# Side-chain swaps in a minibinder against a BspC domain-containing protein

The target was a BspC domain-containing protein from Chitinolyticbacter, possibly a single domain of it, and the binder was an 80-residue minibinder. Nothing was measured: all structures and outcomes here came from computational prediction.

Target sequence: MNRLLLPLLLAAPLLASAAEAPQAVSADVIRCYERLLERVPKRTPYSSILASESQLAAGQVERQRSAFSSRISQPVDARVIIRGTGWRERTEVPLWLKCGLNNGQIVTWEVEKRVSQNPS

Starting binder: MSAAEERRRKILANLQRMAKREPISPPLRELIRRLAEPDMTPAAMLRELRRFIAEHPDDSSPAAMRLPFNAKRLEEALRQ

Predicted structure:
Amino acid sequence: MNRLLLPLLLAAPLLASAAEAPQAVSADVIRCYERLLERVPKRTPYSSILASESQLAAGQVERQRSAFSSRISQPVDARVIIRGTGWRERTEVPLWLKCGLNNGQIVTWEVEKRVSQNPS
Amino acid sequence: MSAAEERRRKILANLQRMAKREPISPPLRELIRRLAEPDMTPAAMLRELRRFIAEHPDDSSPAAMRLPFNAKRLEEALRQ
């Protein structure tokens, strides 16, 4: 049985295959979410947070140097943004779950109530 | 230590921490007790998590709602 029938190494199937592989959540998004699962209950009024697998898969990694947020001026070279929710006093609150990265390492984080289409 | 065992320990520690901060249902308390048994393996933990998710779809507590995330991460670690 011979695999010499691979003459159709087309660029188009390559893109389709990559796009349709199991949509793994970005490693940076996973690391950010796990850090926040640990830190948010200890440092904020939210007793817990949640992001669904679809929300994690839609998580954004913005790769540009900037100040982390309007409230935290820490310079970062990437920012992870995840839509999620948190619980505070039995009330569900929509949150932006945010981590700032430098050289692949989380250097700062924040949770922010979602009141607009974009985090600050 | 394997990636799956590391993930297993992390999952258990997080669930135990949440159970100290919030009331949890009797079925979820029993799940955590079983997951804490000394012979619990990563593969057995995955089966227990999947079983609970299927049997308790109405449990909307924060700890229960994290179990699909935990199961997915454990499954990925087992596939190493």

The starting design met the target mainly through helices 1 and 4. On helix 1, R7 and K10 formed salt bridges with target E34, and R21 rested on target P41. E22, in the following loop, hydrogen-bonded to target S47.

On helix 4, P62 lay against target S48 and W87, and M65 against target L50. R66 touched target L37 and hydrogen-bonded to the backbone of target I49, while F69 sat on target Y33, E34 and L56. K72 leaned on target E53, and R73 paired with that glutamate while touching target I30.

Every swap below was in the binder, and each variant was built from and compared with the incumbent, the best design up to that point.

## 1. E22S/P62S

With E22S/P62S, predicted binding suffered. The variant had no reliable placement on the target. Serine is shorter than the loop glutamate that had reached target S47, and more polar than the proline that had rested on target S48 and W87. Either change could have been responsible. The starting design remained the incumbent.

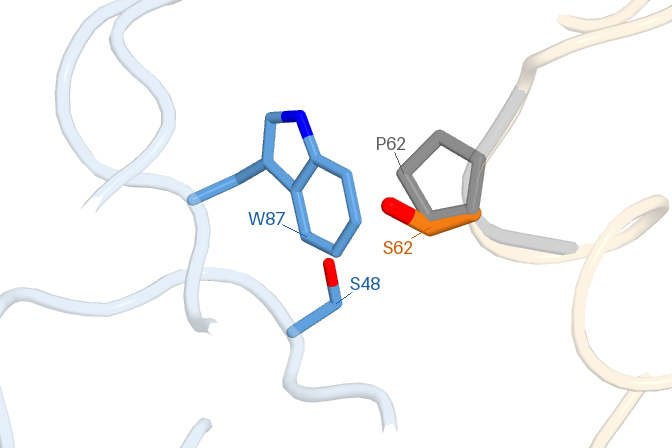
P62S near target S48 and W87, with the variant overlaid on the earlier pose, the old side chain gray, the new one orange and target residues blue. In every panel, a dashed line is a polar contact in that particular model; the text counts only contacts that most of the models share.

## 2. E22Y

Once E22Y was introduced, the design became a weaker binder in the model. Its position on the target was uncertain, and the swap was dropped. Together with the previous variant, this suggested that a hydroxyl, on a short or a bulky side chain, was a poor substitute for the carboxylate that bonded to target S47.

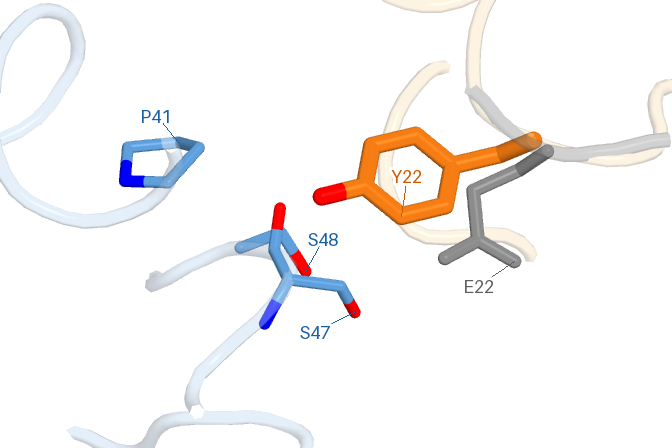
E22Y overlaid on the earlier pose, with target P41, S47 and S48.

## 3. R21K/K72V

Checked in silico, R21K/K72V looked like a downgrade. No dependable complex emerged. Lysine kept the charge at position 21 but lacked the flat guanidinium group of the arginine that had lain by target P41. Valine removed both charge and reach beside target E53. The two effects could not be separated, and neither swap was kept.

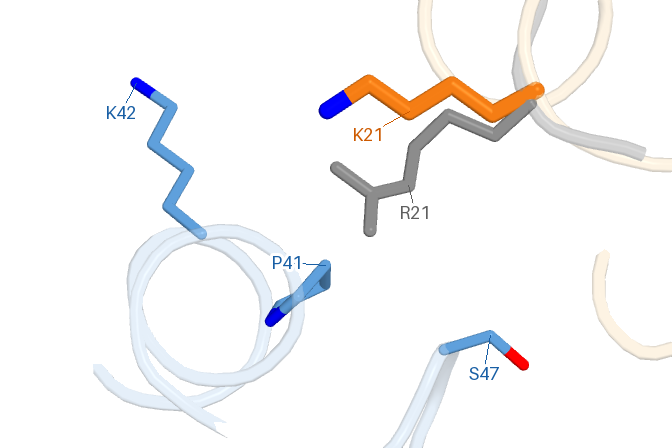
R21K overlaid on the earlier pose, with target P41, K42 and S47.

## 4. R7Q/R73K

Predicted binding declined with R7Q/R73K. Again the binder could not be placed with confidence. Glutamine removed the charge that had paired with target E34, while lysine kept the charge but changed the shape next to target I30 and E53. Weaker pairing with either glutamate was a possible cause. The starting design stood.

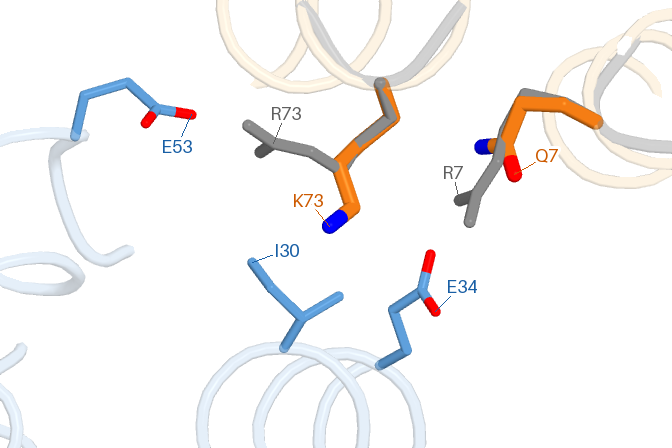
R73K and R7Q overlaid on the earlier pose, with target I30, E34 and E53.

## 5. E6Q/R66N

Once E6Q/R66N was in place, the design was predicted to bind far more tightly. On helix 4, N66 kept the hydrogen bond to the backbone of target I49 and added one to target Y33, in place of arginine's packing on target L37. A compact amide, able to both donate and accept hydrogen bonds, plausibly suited the space between the target's helix and strand. Position 6 had no lasting target contact before or after, which pointed toward R66N, although that swap was never tried alone.

Elsewhere, binder R17 came to rest against target K42 despite their like charges, R21 shifted its packing from target P41 to S47, and R73 lost its salt bridge to target E53. This variant became the incumbent.

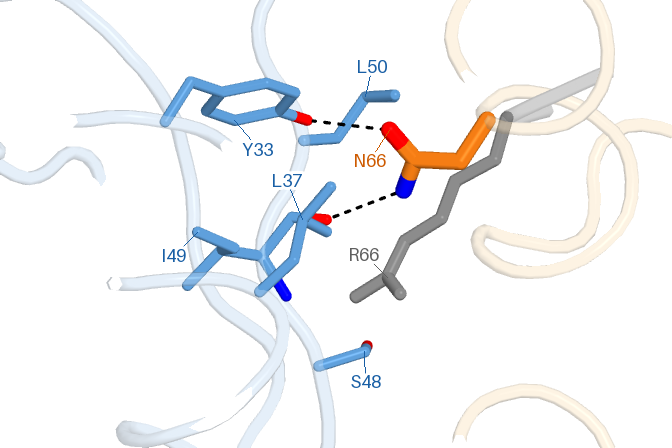
R66N with target Y33, L37, S48, I49 and L50.

## 6. N14V/F69M

N14V/F69M looked like a large downgrade in silico. In the incumbent, F69 spread across target I30, Y33, E34, L37 and L56, whereas M69 held only Y33. Binder R73 also lost its packing on target I30 and E34. Position 14, on helix 1, merely grazed target L37 and E38 with either side chain.

Binder K10 gained a salt bridge to target E34 and N66 packed on target Y33, but these did not compensate. The likely problem was that a slender methionine could not cover the surface that a ring had. The pair was discarded.

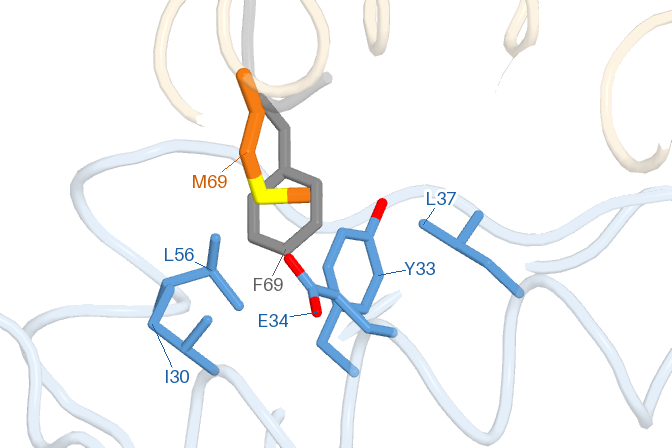
F69M with target I30, Y33, E34, L37 and L56.

## 7. K10R/N14V

With K10R/N14V, predicted binding improved. K10 had no stable partner in the incumbent, but R10 formed a salt bridge with target E38. V14 now packed against target L37 and E38, which asparagine had only brushed, and binder R17 gained contact with target P41.

Arginine's reach and valine's nonpolar surface may have worked together, since V14 had hardly engaged in the previous variant. Neither could take sole credit, and both passed into the new incumbent.

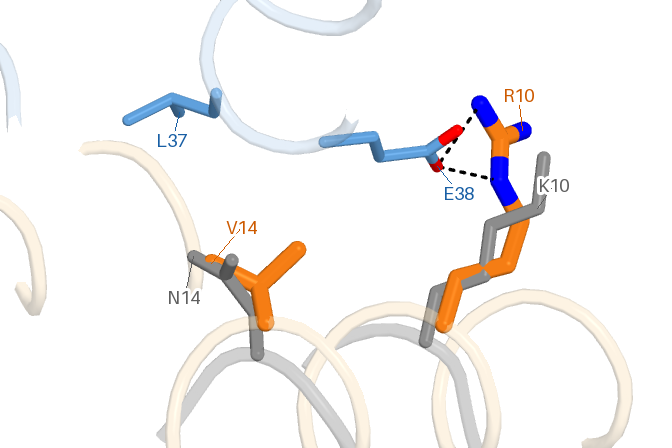
N14V and K10R with target L37 and E38.

## 8. R47A

Once R47A was introduced, the modelled binder was neither clearly tighter nor weaker. This helix 3 position made no persistent target contact as arginine or alanine, which probably explained the tolerance. Binder E22 lost its packing on target S47 without evident cost. The incumbent kept R47.

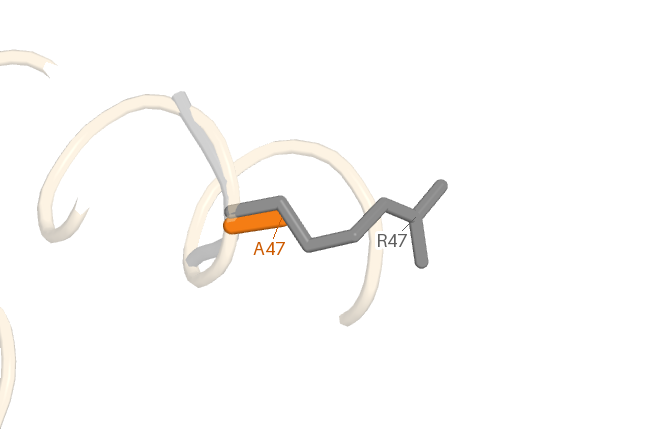
R47A, with no target residue close enough to be drawn.

## 9. M18R/F69H

Checked computationally, M18R/F69H looked like a severe downgrade. On helix 1, R18 traded methionine's packing on target S48 for a hydrogen bond to the backbone of target I49. H69 stayed on target Y33 and made a hydrogen bond to target E34 and a backbone hydrogen bond with target E53, but gave up I30, L37 and L56.

Binder R10 gained bonds to target E34, and K72 touched target E53. Meanwhile, binder V14, R17 and R21 lost contacts with target E38, K42 and T44, respectively. New polar bonds apparently could not replace nonpolar packing, though the blame could not be divided between the swaps. Neither was retained.

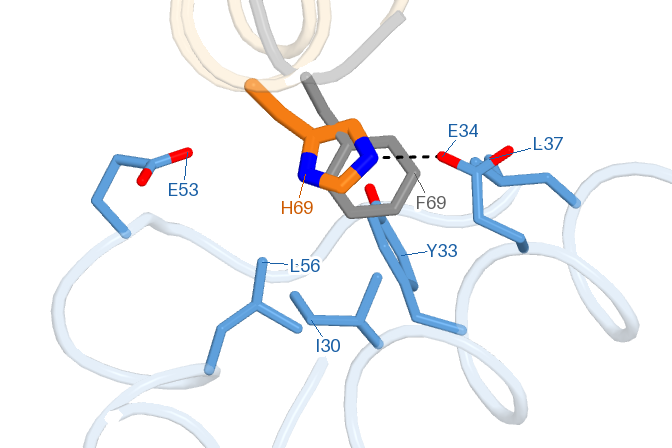
F69H with target I30, Y33, E34, L37, E53 and L56.

## 10. F69Q

Predicted binding suffered badly with F69Q. The binder no longer had a trustworthy pose, and the swap was dropped. This variant isolated position 69 and agreed with the methionine and histidine results: the patch formed by target I30, Y33, L37 and L56 seemed to need a broad, hydrophobic ring.

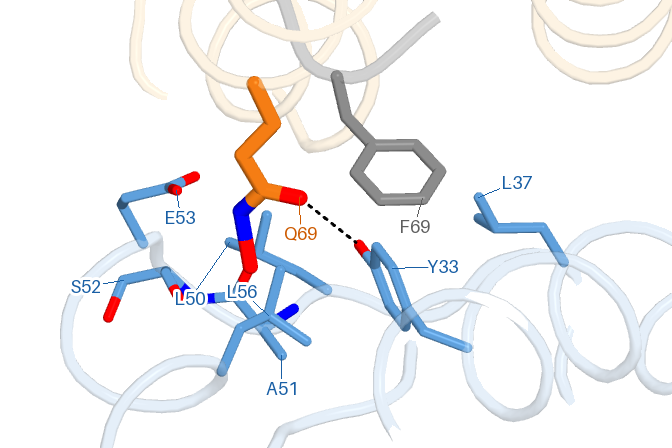
F69Q with target Y33, L37, L50, A51, S52, E53 and L56.

## 11. R10L

Once R10L was introduced, the design became a much weaker binder by prediction. Its placement was unresolved. Leucine could not form the salt bridge to target E38, so a long, positive side chain appeared important here, although this did not show how much arginine had gained over lysine. R10 stayed.

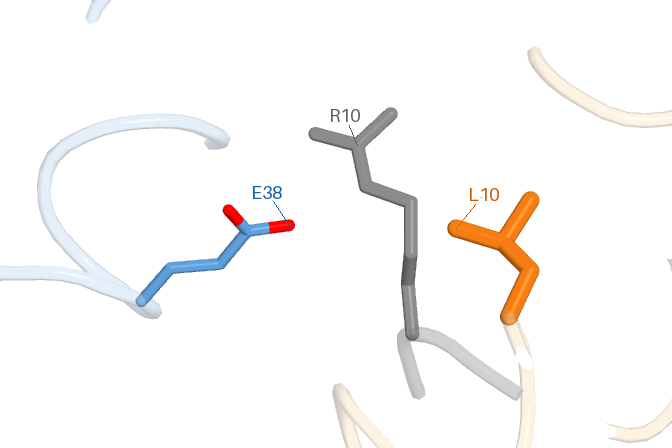
R10L overlaid on the earlier pose, with target E38.

## 12. R7K

In silico, R7K looked like an upgrade. K7 preserved the salt bridge to target E34 and also packed against that residue. Lysine's slimmer chain may have settled more closely along the glutamate while keeping the positive charge that the earlier R7Q had removed. This variant became the incumbent.

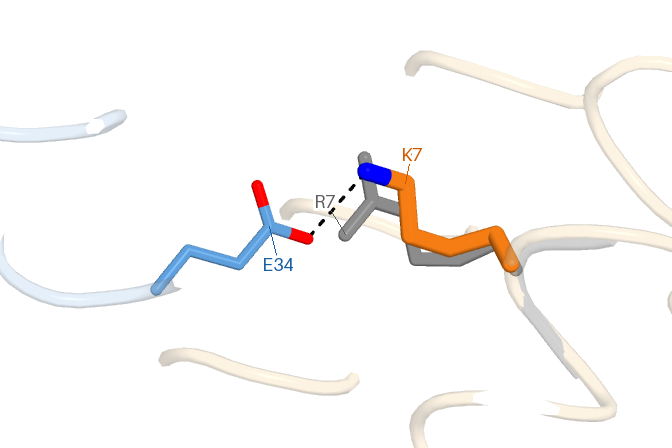
R7K with target E34.

## 13. R21F/P62D

With R21F/P62D, predicted binding fell sharply. R21 had been hydrogen-bonding to the backbone of target P41, T44, P45 and Y46, where a helix gives way to a loop. F21 kept only the packing on target S47. D62 touched and hydrogen-bonded to target S48 but lost W87, and binder N66 stopped packing on target Y33.

Phenylalanine has no side-chain donors for backbone carbonyls, and aspartate is a poor partner for a tryptophan face, so both swaps could have hurt. The incumbent was unchanged.

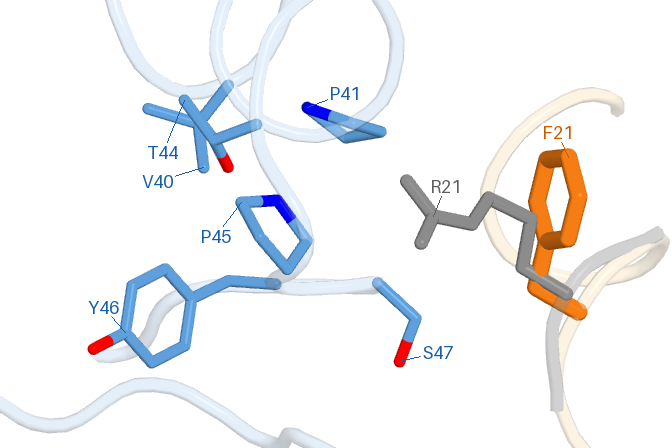
R21F with target V40, P41, T44, P45, Y46 and S47.

## 14. P62K/N66Y

Once P62K/N66Y was in place, the design was expected to bind far more weakly. It found no convincing pose. Lysine put a long, charged chain where proline had met target S48 and W87. Tyrosine replaced the small amide that had bonded to target Y33 and I49 and packed on Y33 and L37. Crowding at either site was plausible, and both swaps were dropped.

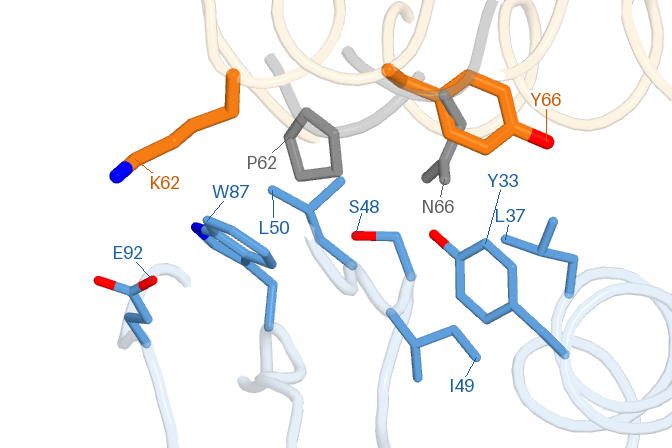
N66Y and P62K with target Y33, L37, S48, I49, L50, W87 and E92.

## 15. P62A

Checked in silico, P62A looked like a wash. Alanine only skimmed target S48, I49 and W87, so proline's closer packing seemed dispensable. The serine, aspartate and lysine variants had each carried another swap, leaving open whether polarity here was itself harmful. The incumbent retained P62.

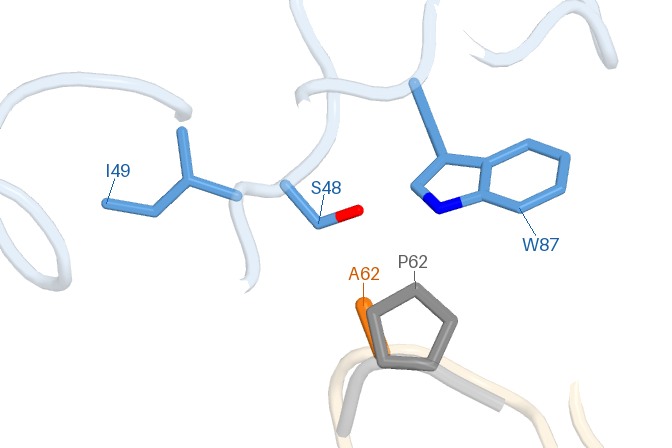
P62A with target S48, I49 and W87.

## 16. R17Y/N66M

Predicted binding dropped steeply with R17Y/N66M. The model could not settle on a pose. Tyrosine removed the like charge near target K42, but also replaced the arginine that packed on target P41 and K42. Methionine could not reproduce the amide's hydrogen bonds to target Y33 and I49. That loss fitted the other results at position 66, but R17Y may also have contributed. Neither swap was kept.

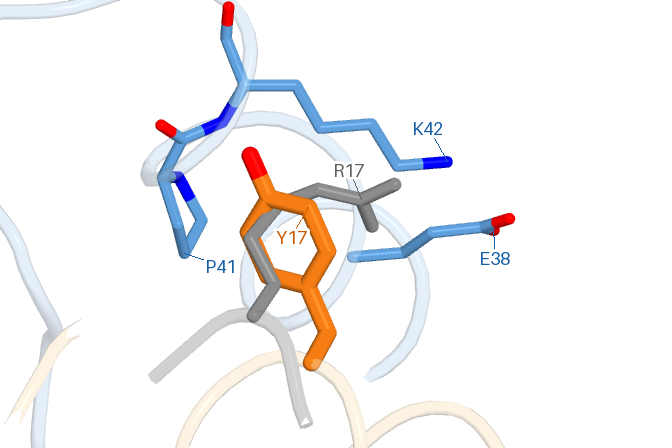
R17Y with target E38, P41 and K42.

## The resulting design

The best design was variant 12, carrying E6Q/R7K/K10R/N14V/R66N. It was predicted to bind far better than the starting design, and its interface was modelled with confidence.

Final binder: MSAAEQKRRRILAVLQRMAKREPISPPLRELIRRLAEPDMTPAAMLRELRRFIAEHPDDSSPAAMNLPFNAKRLEEALRQ

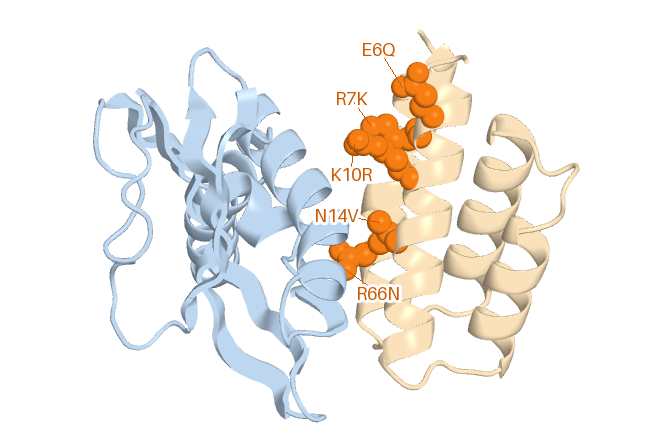
The whole final complex, with the target pale blue, the binder pale orange and side chains that differ from the start as orange spheres.

## What this target wants from a binder

The predictions favored phenylalanine at binder position 69, covering target I30, Y33, E34, L37 and L56, and a small amide at 66, bridging target Y33 and the I49 backbone. Along helix 1, they favored lysine at 7 for target E34 and arginine at 10 for target E38, with valine at 14 against target L37 and E38.

At the target's loop and strand, the favored design kept R21 as a backbone hydrogen-bond donor and E22 as a partner for target S47 and S48. Binder R17, M18, M65 and R73 supplied further packing, though none was tested alone. Positions 47 and 62 tolerated alanine.

The predictions argued most directly against glutamine at 69, leucine at 10 and tyrosine at 22. On the weaker evidence of paired swaps, they also disfavored methionine or histidine at 69, larger side chains at 66, loss of the arginine at 21, and removal of the positive charge at 7.